User: The target is the HTH-type transcriptional regulator LutR from Planctomycetia.

Target sequence: MQICQRLLMGIFLHTYEAGQKLTVQPLAEQLNVSRTPVREALMELESLGLVDLLPNKGAVVRPFGPNEVREIFHVRRVLEREAAYCAAGTIPVSILEELRSKLKELIAAKKNTLYGSATRELDKKLHSIIAQHCGNQRLLKEISRYSTIYQALADAYYMLLESSERYLRPEENEEHLAIVEALLLGNSEKARDAMEFHLGQAVEAYIGDRFIGSDDSLENN

Starting minibinder: MKKVKKLKKLIRQFLVALYENRGHEEAKAQAKKLMKLYRKLNDPDFDEKDAKKILKALKKILKQAKKKFGNKKAYKEVDKLIKEIDK

Computed backbone of the complex, before any changes:
Amino acid sequence: MQICQRLLMGIFLHTYEAGQKLTVQPLAEQLNVSRTPVREALMELESLGLVDLLPNKGAVVRPFGPNEVREIFHVRRVLEREAAYCAAGTIPVSILEELRSKLKELIAAKKNTLYGSATRELDKKLHSIIAQHCGNQRLLKEISRYSTIYQALADAYYMLLESSERYLRPEENEEHLAIVEALLLGNSEKARDAMEFHLGQAVEAYIGDRFIGSDDSLENN
Amino acid sequence: MKKVKKLKKLIRQFLVALYENRGHEEAKAQAKKLMKLYRKLNDPDFDEKDAKKILKALKKILKQAKKKFGNKKAYKEVDKLIKEIDK
């Protein structure tokens, strides 16, 4: 798991370039780990469409840029809006009230150095709770697979954008609150619509001139 | 131009190396410094005569990172890129 996230960071920041062959033994040495977890990480990346496995000893890195981010978020939107629809009325009220309280506190607080990390933690918890309570184990599994990609992307986003004096969209926690309130009402359609809106807005944070390496696209250079 | 691309790659590799310490305040501070240098290199008006100043700053940040977080294999690729740029 941790090795997969380290390789994802290399792909996102283009230190592993499109078309580059990743070989198990050099990666194991670079990462100071044995070969087995490297092989497992490459298999996971292949299942997520980020590398193509080679028959003998590794993988080839697939292109990664704004189009790939849009495609990942499109799949995420389809899966998670349905999970929100199905989870309405099934999540314990005490869990939803705790989330609402924390979100209201965060919205009321002025932005500071911890705002981004607190927002990320609530984001992870909200999406996880919805998936866990959607009543469909196969939907939960697919959402969990994709969470590996966008958790690593979110980590990169917060690290890089906080350092650039711009950070998290101020509207994100309001969007999270709208989802929680729809879930508290038990309104499936409102929960689906709120999740779809939120994820449609979230993708824009990762695209454009804020995406490190996009001006160095391998296709253009 | 070729030196600018190598400096950008060095910064990206340095950021990957810092990712293992992403919760640490010093790693965040170093990432801020690296991103400021990266934005200078992205400026279409960047004067390549200043490339040596950028490299010098990166070496200083790397020395501080190695002291704080140890000399990990993650910085091996950063060291390699520095040698290539110095040639």
């Amino acid at each position: 798991m941790q090795i997969c996230q380290r390789l994802l960071m290399g792909i996102f920041l283009h230190t592993y370039e499109a078309g580059q062959k990743l070989t198990v033994q050099p990666l194991a040495e670079q990462l100071n780990v044995s070969r087995t977890p490297v092989r497992e990480a490459l298999m996971e990346l292949e299942s997520l469409g980020l590398v193509d496995l080679l028959p003998n000893k590794g993988a080839v890195v697939r292109p990664f840029g704004p189009n790939e981010v849009r495609e990942i978020f499109h799949v995420r939107r389809v899966l998670e809006r349905e999970a929100a629809y199905c989870a309405a009325g099934t999540i314990p009220v005490s869990i939803l009230e705790e989330l609402r309280s924390k979100l209201k506190e965060l919205i009321a607080a002025k932005k500071n150095t911890l705002y981004g990390s607190a927002t990320r933690e609530l984001d992870k918890k909200l999406h996880s709770i919805i998936a866990q309570h959607c009543g469909n184990q196969r939907l939960l599994k697919e959402i969990s697979r994709y969470s590996t990609i966008y958790q690593a992307l979110a980590d990169a986003y917060y690290m890089l954008l906080e350092s650039s004096e711009r950070y998290l969209r101020p509207e994100e926690n309001e969007e999270h609150l709208a989802i929680v309130e729809a879930l508290l009402l038990g309104n499936s359609e409102k929960a689906r619509d709120a999740m779809e809106f939120h994820l449609g807005q979230a993708v824009e944070a990762y695209i454009g001139d804020r995406f490190i390496g996009s001006d160095d696209s391998l296709e253009n250079n | 131009m070729k030196k600018v691309k190598k400096l950008k790659k060095l910064i990206r590799q340095f950021l990957v190396a810092l990712y293992e310490n992403r919760g640490h305040e010093e790693a965040k501070a170093q990432a801020k410094k690296l991103m400021k240098l990266y934005r200078k290199l992205n400026d279409p008006d960047f004067d390549e005569k200043d490339a040596k100043k950028i490299l010098k700053a990166l070496k200083k940040i790397l020395k501080q990172a190695k002291k704080k977080f140890g000399n990990k294999k993650a910085y091996k690729e950063v060291d390699k890129l520095i040698k290539e740029i110095d040639k």

Advisor: Every structure and change in binding described here is predicted, not measured.

User: The first step is Y19H, in the binder's helix 1, where the tyrosine rests against target Q5 and M9. What happens?

Advisor: The modelled interaction gets weaker, and no reliable pose emerges. Histidine is smaller and more polar, so it probably covers the target's M9 less well.

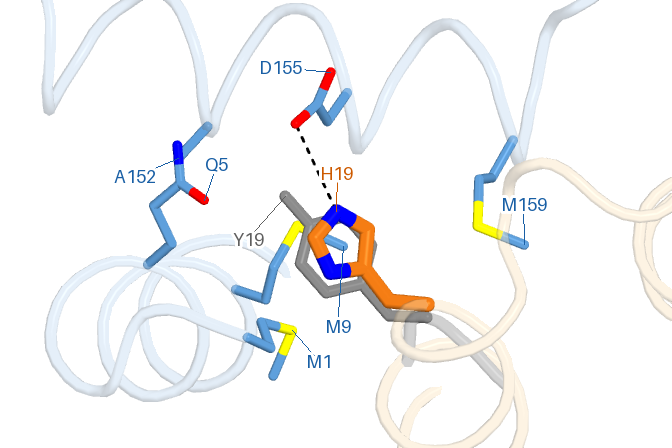
Y19H near target Q5, M9 and D155, with the old side chain gray, the new one orange and target residues blue. Only one of the repeated predictions is pictured each time, with dashes for its possible hydrogen bonds; the discussion ignores those that don't recur across predictions.

User: What about R12I? This helix 1 arginine lies against target L13 and hydrogen-bonds to its backbone.

Advisor: It ranks far lower, with no dependable placement. Isoleucine keeps a nonpolar surface, but its side chain cannot donate that hydrogen bond.

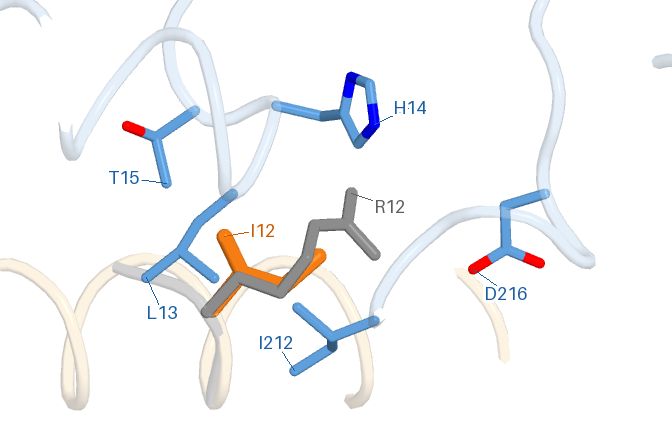
R12I overlaid on the earlier pose, near target L13 and D216.

User: Next come Q13P, L15I and E20Q. Binder Q13 and L15, in helix 1, touch target T15 and L160 respectively, while E20, in a loop, forms a salt bridge with target R6.

Advisor: The modelled interaction gets much weaker, and the pose is uncertain. Proline inside a helix is a likely culprit, though the three changes cannot be separated.

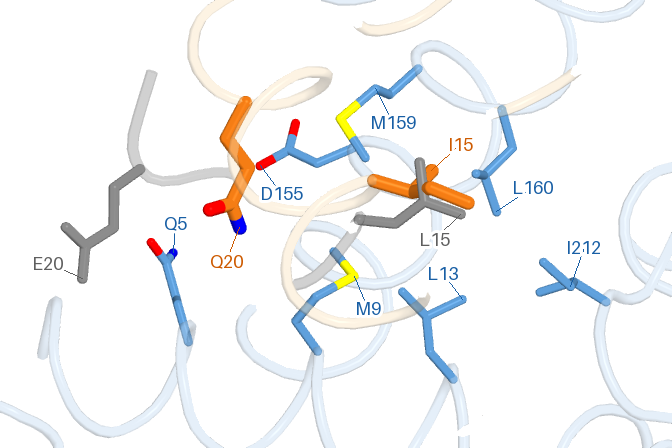
E20Q and L15I overlaid on the earlier pose, near target M9, L13 and L160.

User: How does R12Q fare, again replacing the arginine that contacts target L13?

Advisor: It ranks lower and has no trustworthy pose. Glutamine can donate hydrogen bonds, but it may lack the reach or charge needed here.

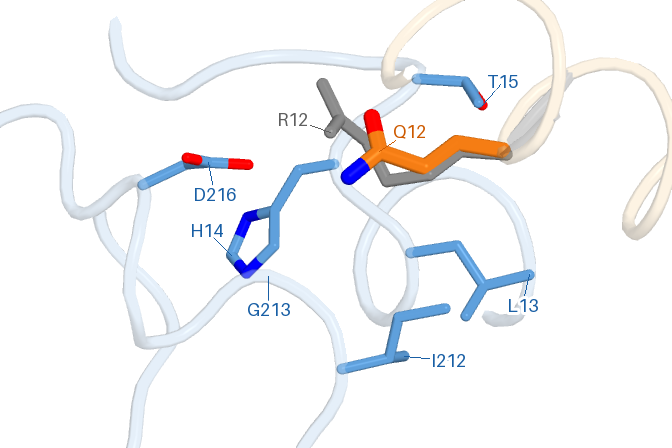
R12Q overlaid on the earlier pose, near target L13, H14 and D216.

User: And R39M? This arginine in the binder's helix 2 has no consistent contact with the target.

Advisor: The modelled interaction weakens, and the binder's placement becomes doubtful. The contacts do not explain why.

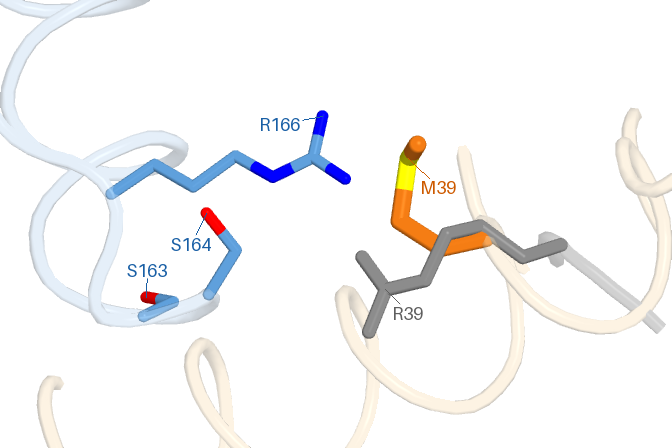
R39M near target S163, S164 and R166.

User: Consider Y19M, K73E and E77L. Binder Y19 meets target Q5 and M9. In helix 4, K73 touches target N32 and E77 grazes target Q30.

Advisor: This combination ranks lower, without a convincing pose. Losing the aromatic ring may matter, but the helix 4 changes could also contribute.

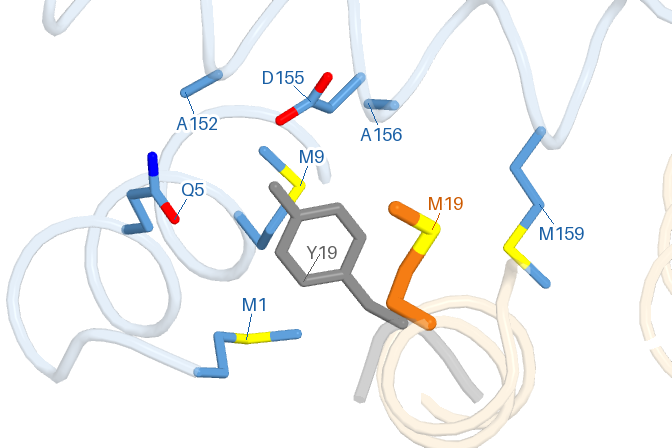
Y19M near target Q5, M9 and M159.

User: What do Q13Y, A31E and R39I do? Binder Q13 touches target T15, A31 in helix 2 sits against target M159, and R39 has no regular partner.

Advisor: The modelled interaction becomes far weaker, leaving no reliable contacts to inspect. A charged glutamate may sit poorly beside the target's M159, though no change is isolated.

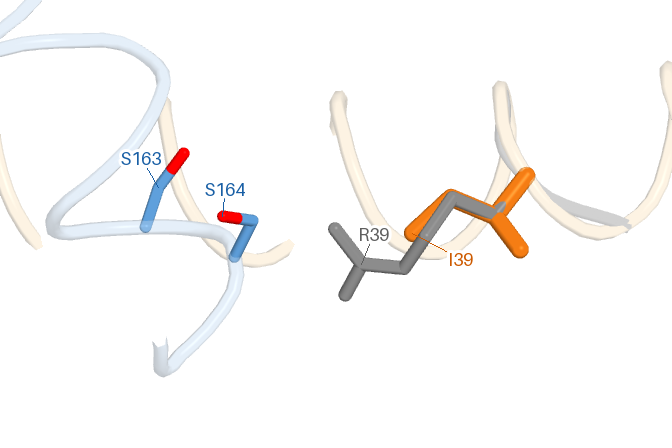
R39I overlaid on the earlier pose, near target S163 and S164.

User: Now take L15Y, R39T and K73E. Binder L15 leans on target L160, R39 makes no lasting contact, and K73 meets target N32.

Advisor: The design ranks lower, and its pose is unresolved. Tyrosine might crowd the space that leucine fills, but either other change could be responsible.

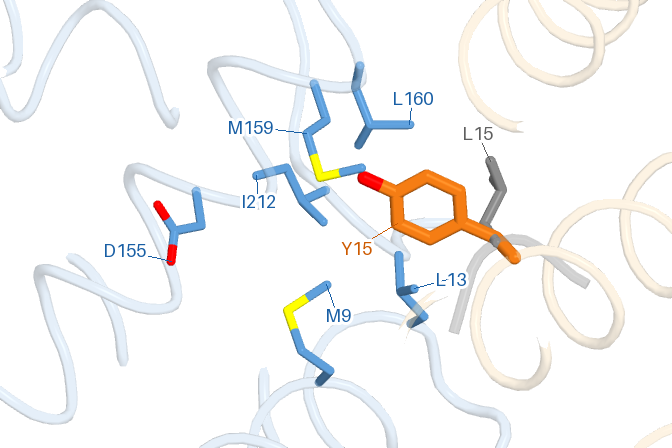
L15Y near target M9, L13 and L160.

User: What about R12E, reversing the charge of the residue that hydrogen-bonds to the target's L13 backbone?

Advisor: The modelled interaction gets much weaker, with no credible pose. Glutamate cannot donate that bond and may be repelled by target D216 nearby. Together with isoleucine and glutamine, it suggests the site favors a long, positive hydrogen-bond donor. The starting sequence remains the best design so far.

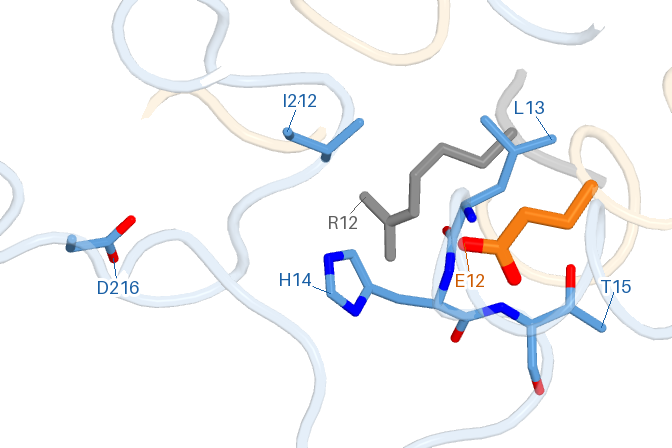
R12E near target L13 and D216.

User: The next step has Q13K, A31N and M35S. Binder Q13 touches target T15, A31 touches target M159, and M35 in helix 2 lies on target L160 and I212.

Advisor: This ranks far higher and becomes the best design so far, so all three carry forward. Binder K13 still meets target T15, N31 keeps the M159 contact and adds a hydrogen bond to its backbone, and S35 touches target E162. Binder Y19 also picks up target R6 and M159, and binder Y38 reaches target L160. The new bond and a smaller residue at 35 may seat helix 2 better, but the credit cannot be divided.

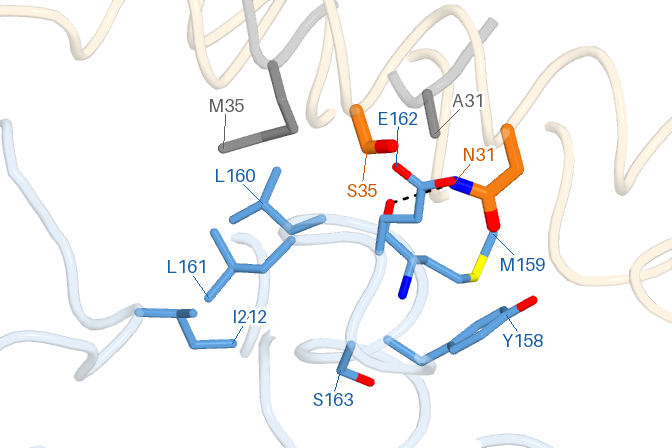
M35S and A31N near target M159, L160 and E162.

User: How about E20M? The binder's loop glutamate forms a salt bridge with target R6.

Advisor: The modelled interaction gets stronger, making this the best design so far. M20 lies against target R6, while binder V16 gains contact with target R6 and G10, and its backbone hydrogen-bonds to R6. An exposed salt bridge is often worth little, and methionine may hold the arginine's hydrocarbon stem where its tip can reach the binder's backbone.

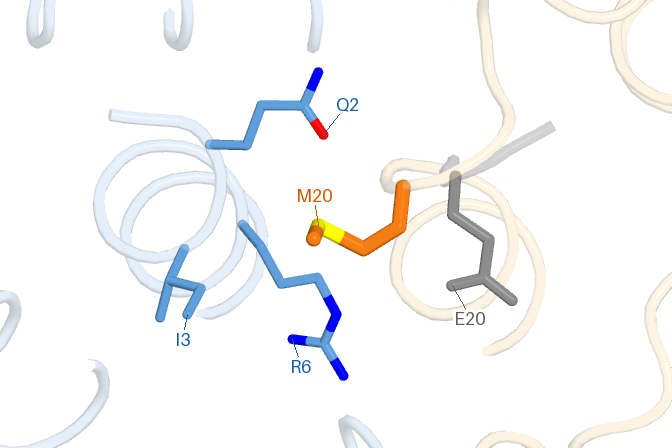
E20M near target Q2, I3 and R6.

User: Next are K5R, K8R and A74S. The binder's helix 1 lysines have no stable target contacts in this design, and A74 in helix 4 brushes target Q30.

Advisor: The result ranks far lower. Binder R5 touches target E219, R8 forms a salt bridge with target D216, and S74 still skims target Q30. But the pose shifts: binder M20 gains target Y16, L31 and a backbone hydrogen bond to R6, while binder V16 loses R6 and binder Y19 loses target Q5. The new contacts apparently do not repay that displacement.

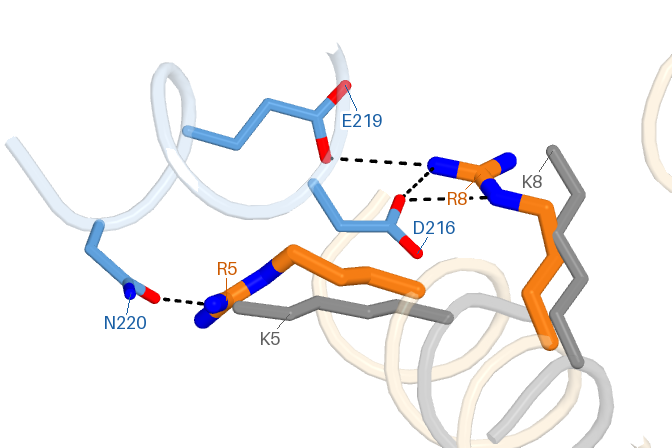
K5R and K8R near target D216 and E219.

User: What of K5T, Y19F and R39M? Binder K5 has no regular partner, and R39 sits near the like-charged target R166. Binder Y19 touches target Q5, R6, M9, D155 and M159, and hydrogen-bonds to D155.

Advisor: The modelled interaction gets weaker. Binder T5 grazes target E219, M39 touches target S164, and S35 gains hydrogen bonds to the target's L160 and S163 backbone. F19 keeps most of the ring's contacts but loses D155, as does binder R22, which had a salt bridge to it. The missing hydroxyl is a plausible cause, although R39M also ranks lower alone in the starting design.

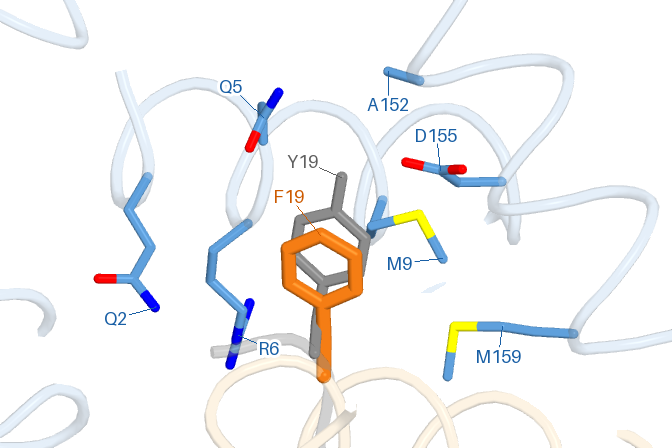
Y19F near target R6, M9, D155 and M159.

User: Then come K13F, K36E and R39A. Binder K13 touches target T15, K36 in helix 2 has no consistent contact, and R39 is close to target R166.

Advisor: These rank higher and carry forward in the best design so far. Binder F13 rests on target T15, E36 brushes target S163, and A39 touches target S164. Binder S35 gains a hydrogen bond to S163 and binder Y38 reaches target L161, though the R22 salt bridge to target D155 goes. Less positive charge near R166 may help, but since R39M removes charge without benefit, alanine's small size or the other changes probably matter too.

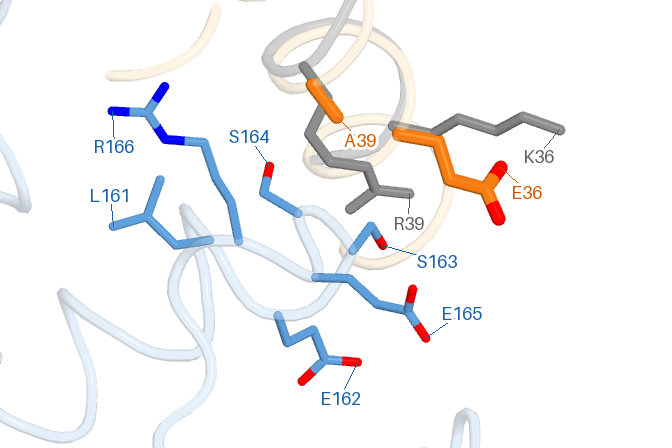
R39A and K36E near target S163, S164 and R166.

User: What about K5W, S35Q and Y38I? Binder K5 grazes target E219, and S35 hydrogen-bonds to target S163. Y38, in helix 2, touches target L160, L161 and D216, with a hydrogen bond to D216.

Advisor: The modelled interaction weakens. Binder W5 touches target S217, Q35 meets target M159 and bonds to the Y158 backbone, and I38 keeps only L160. Binder K73 gains a salt bridge with target E29, but binder L15 loses L160 and binder N31 loses M159 entirely. The longer glutamine may displace N31, and isoleucine lacks tyrosine's reach and hydroxyl.

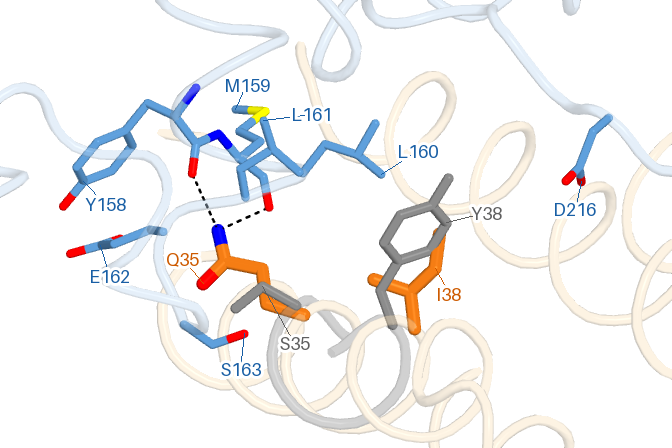
S35Q and Y38I near target Y158, M159, L160 and D216.

User: How do Y19R, M20F and K73Y do? Binder Y19 covers target Q5, R6, M9 and M159 and bonds to D155. Binder M20 touches target Q2 and R6, and K73 touches target E29.

Advisor: They rank far lower, and no dependable pose appears. Arginine at 19 removes the ring and brings positive charge beside target R6, a likely cost, though the added aromatic residues may share the blame.

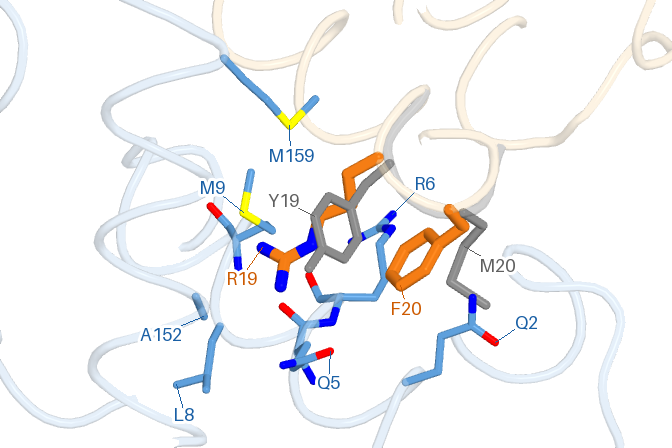
M20F and Y19R overlaid on the earlier pose, near target Q2, R6 and M9.

User: And K73N alone, replacing the helix 4 lysine that rests on target E29?

Advisor: The modelled interaction stays about the same, so the change is not kept. N73 touches target E29 and Q30 and hydrogen-bonds to the E29 backbone. That may simply offset the lost positive charge beside an acidic residue.

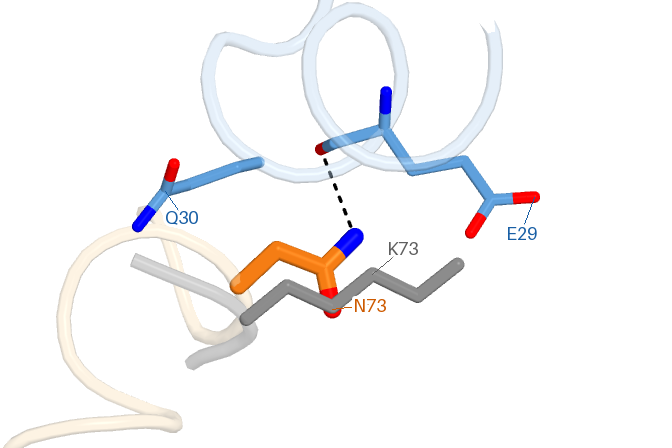
K73N near target E29 and Q30.

User: Which design is best overall, and what does this target want?

Advisor: It carries Q13F, E20M, A31N, M35S, K36E and R39A, ranks far higher than the start, and has a confidently predicted interface.

Final sequence: MKKVKKLKKLIRFFLVALYMNRGHEEAKAQNKKLSELYAKLNDPDFDEKDAKKILKALKKILKQAKKKFGNKKAYKEVDKLIKEIDK

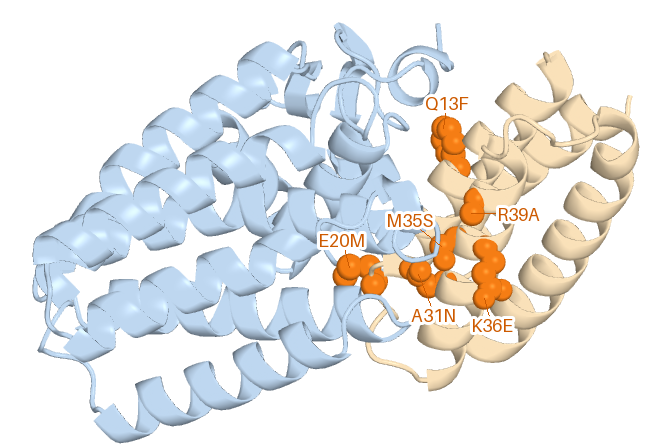
The final complex, with the target pale blue, the binder pale orange and side chains that differ from the start as orange spheres.

Around helix 1, the predictions favor arginine at binder position 12, hydrogen-bonding to target L13 and D216, and tyrosine at 19, covering target M9 and M159 while bonding to D155. Between them, nonpolar L15 and V16 meet a patch including target M9, L13 and L160. At binder position 20, methionine is preferred to glutamate against target R6.

In helix 2, they favor asparagine at 31 for the target's M159 backbone, small residues at 35 and 39 beside target S163 and S164, and tyrosine at 38 for target L160, L161 and D216. These preferences, like F13 and E36 in the binder, rest on combined changes and are less certain. Binder position 73 accepts lysine or asparagine.

The predictions argue against replacing binder R12 or Y19 and, more tentatively, against proline in helix 1 or added contacts that pull V16 away from target R6.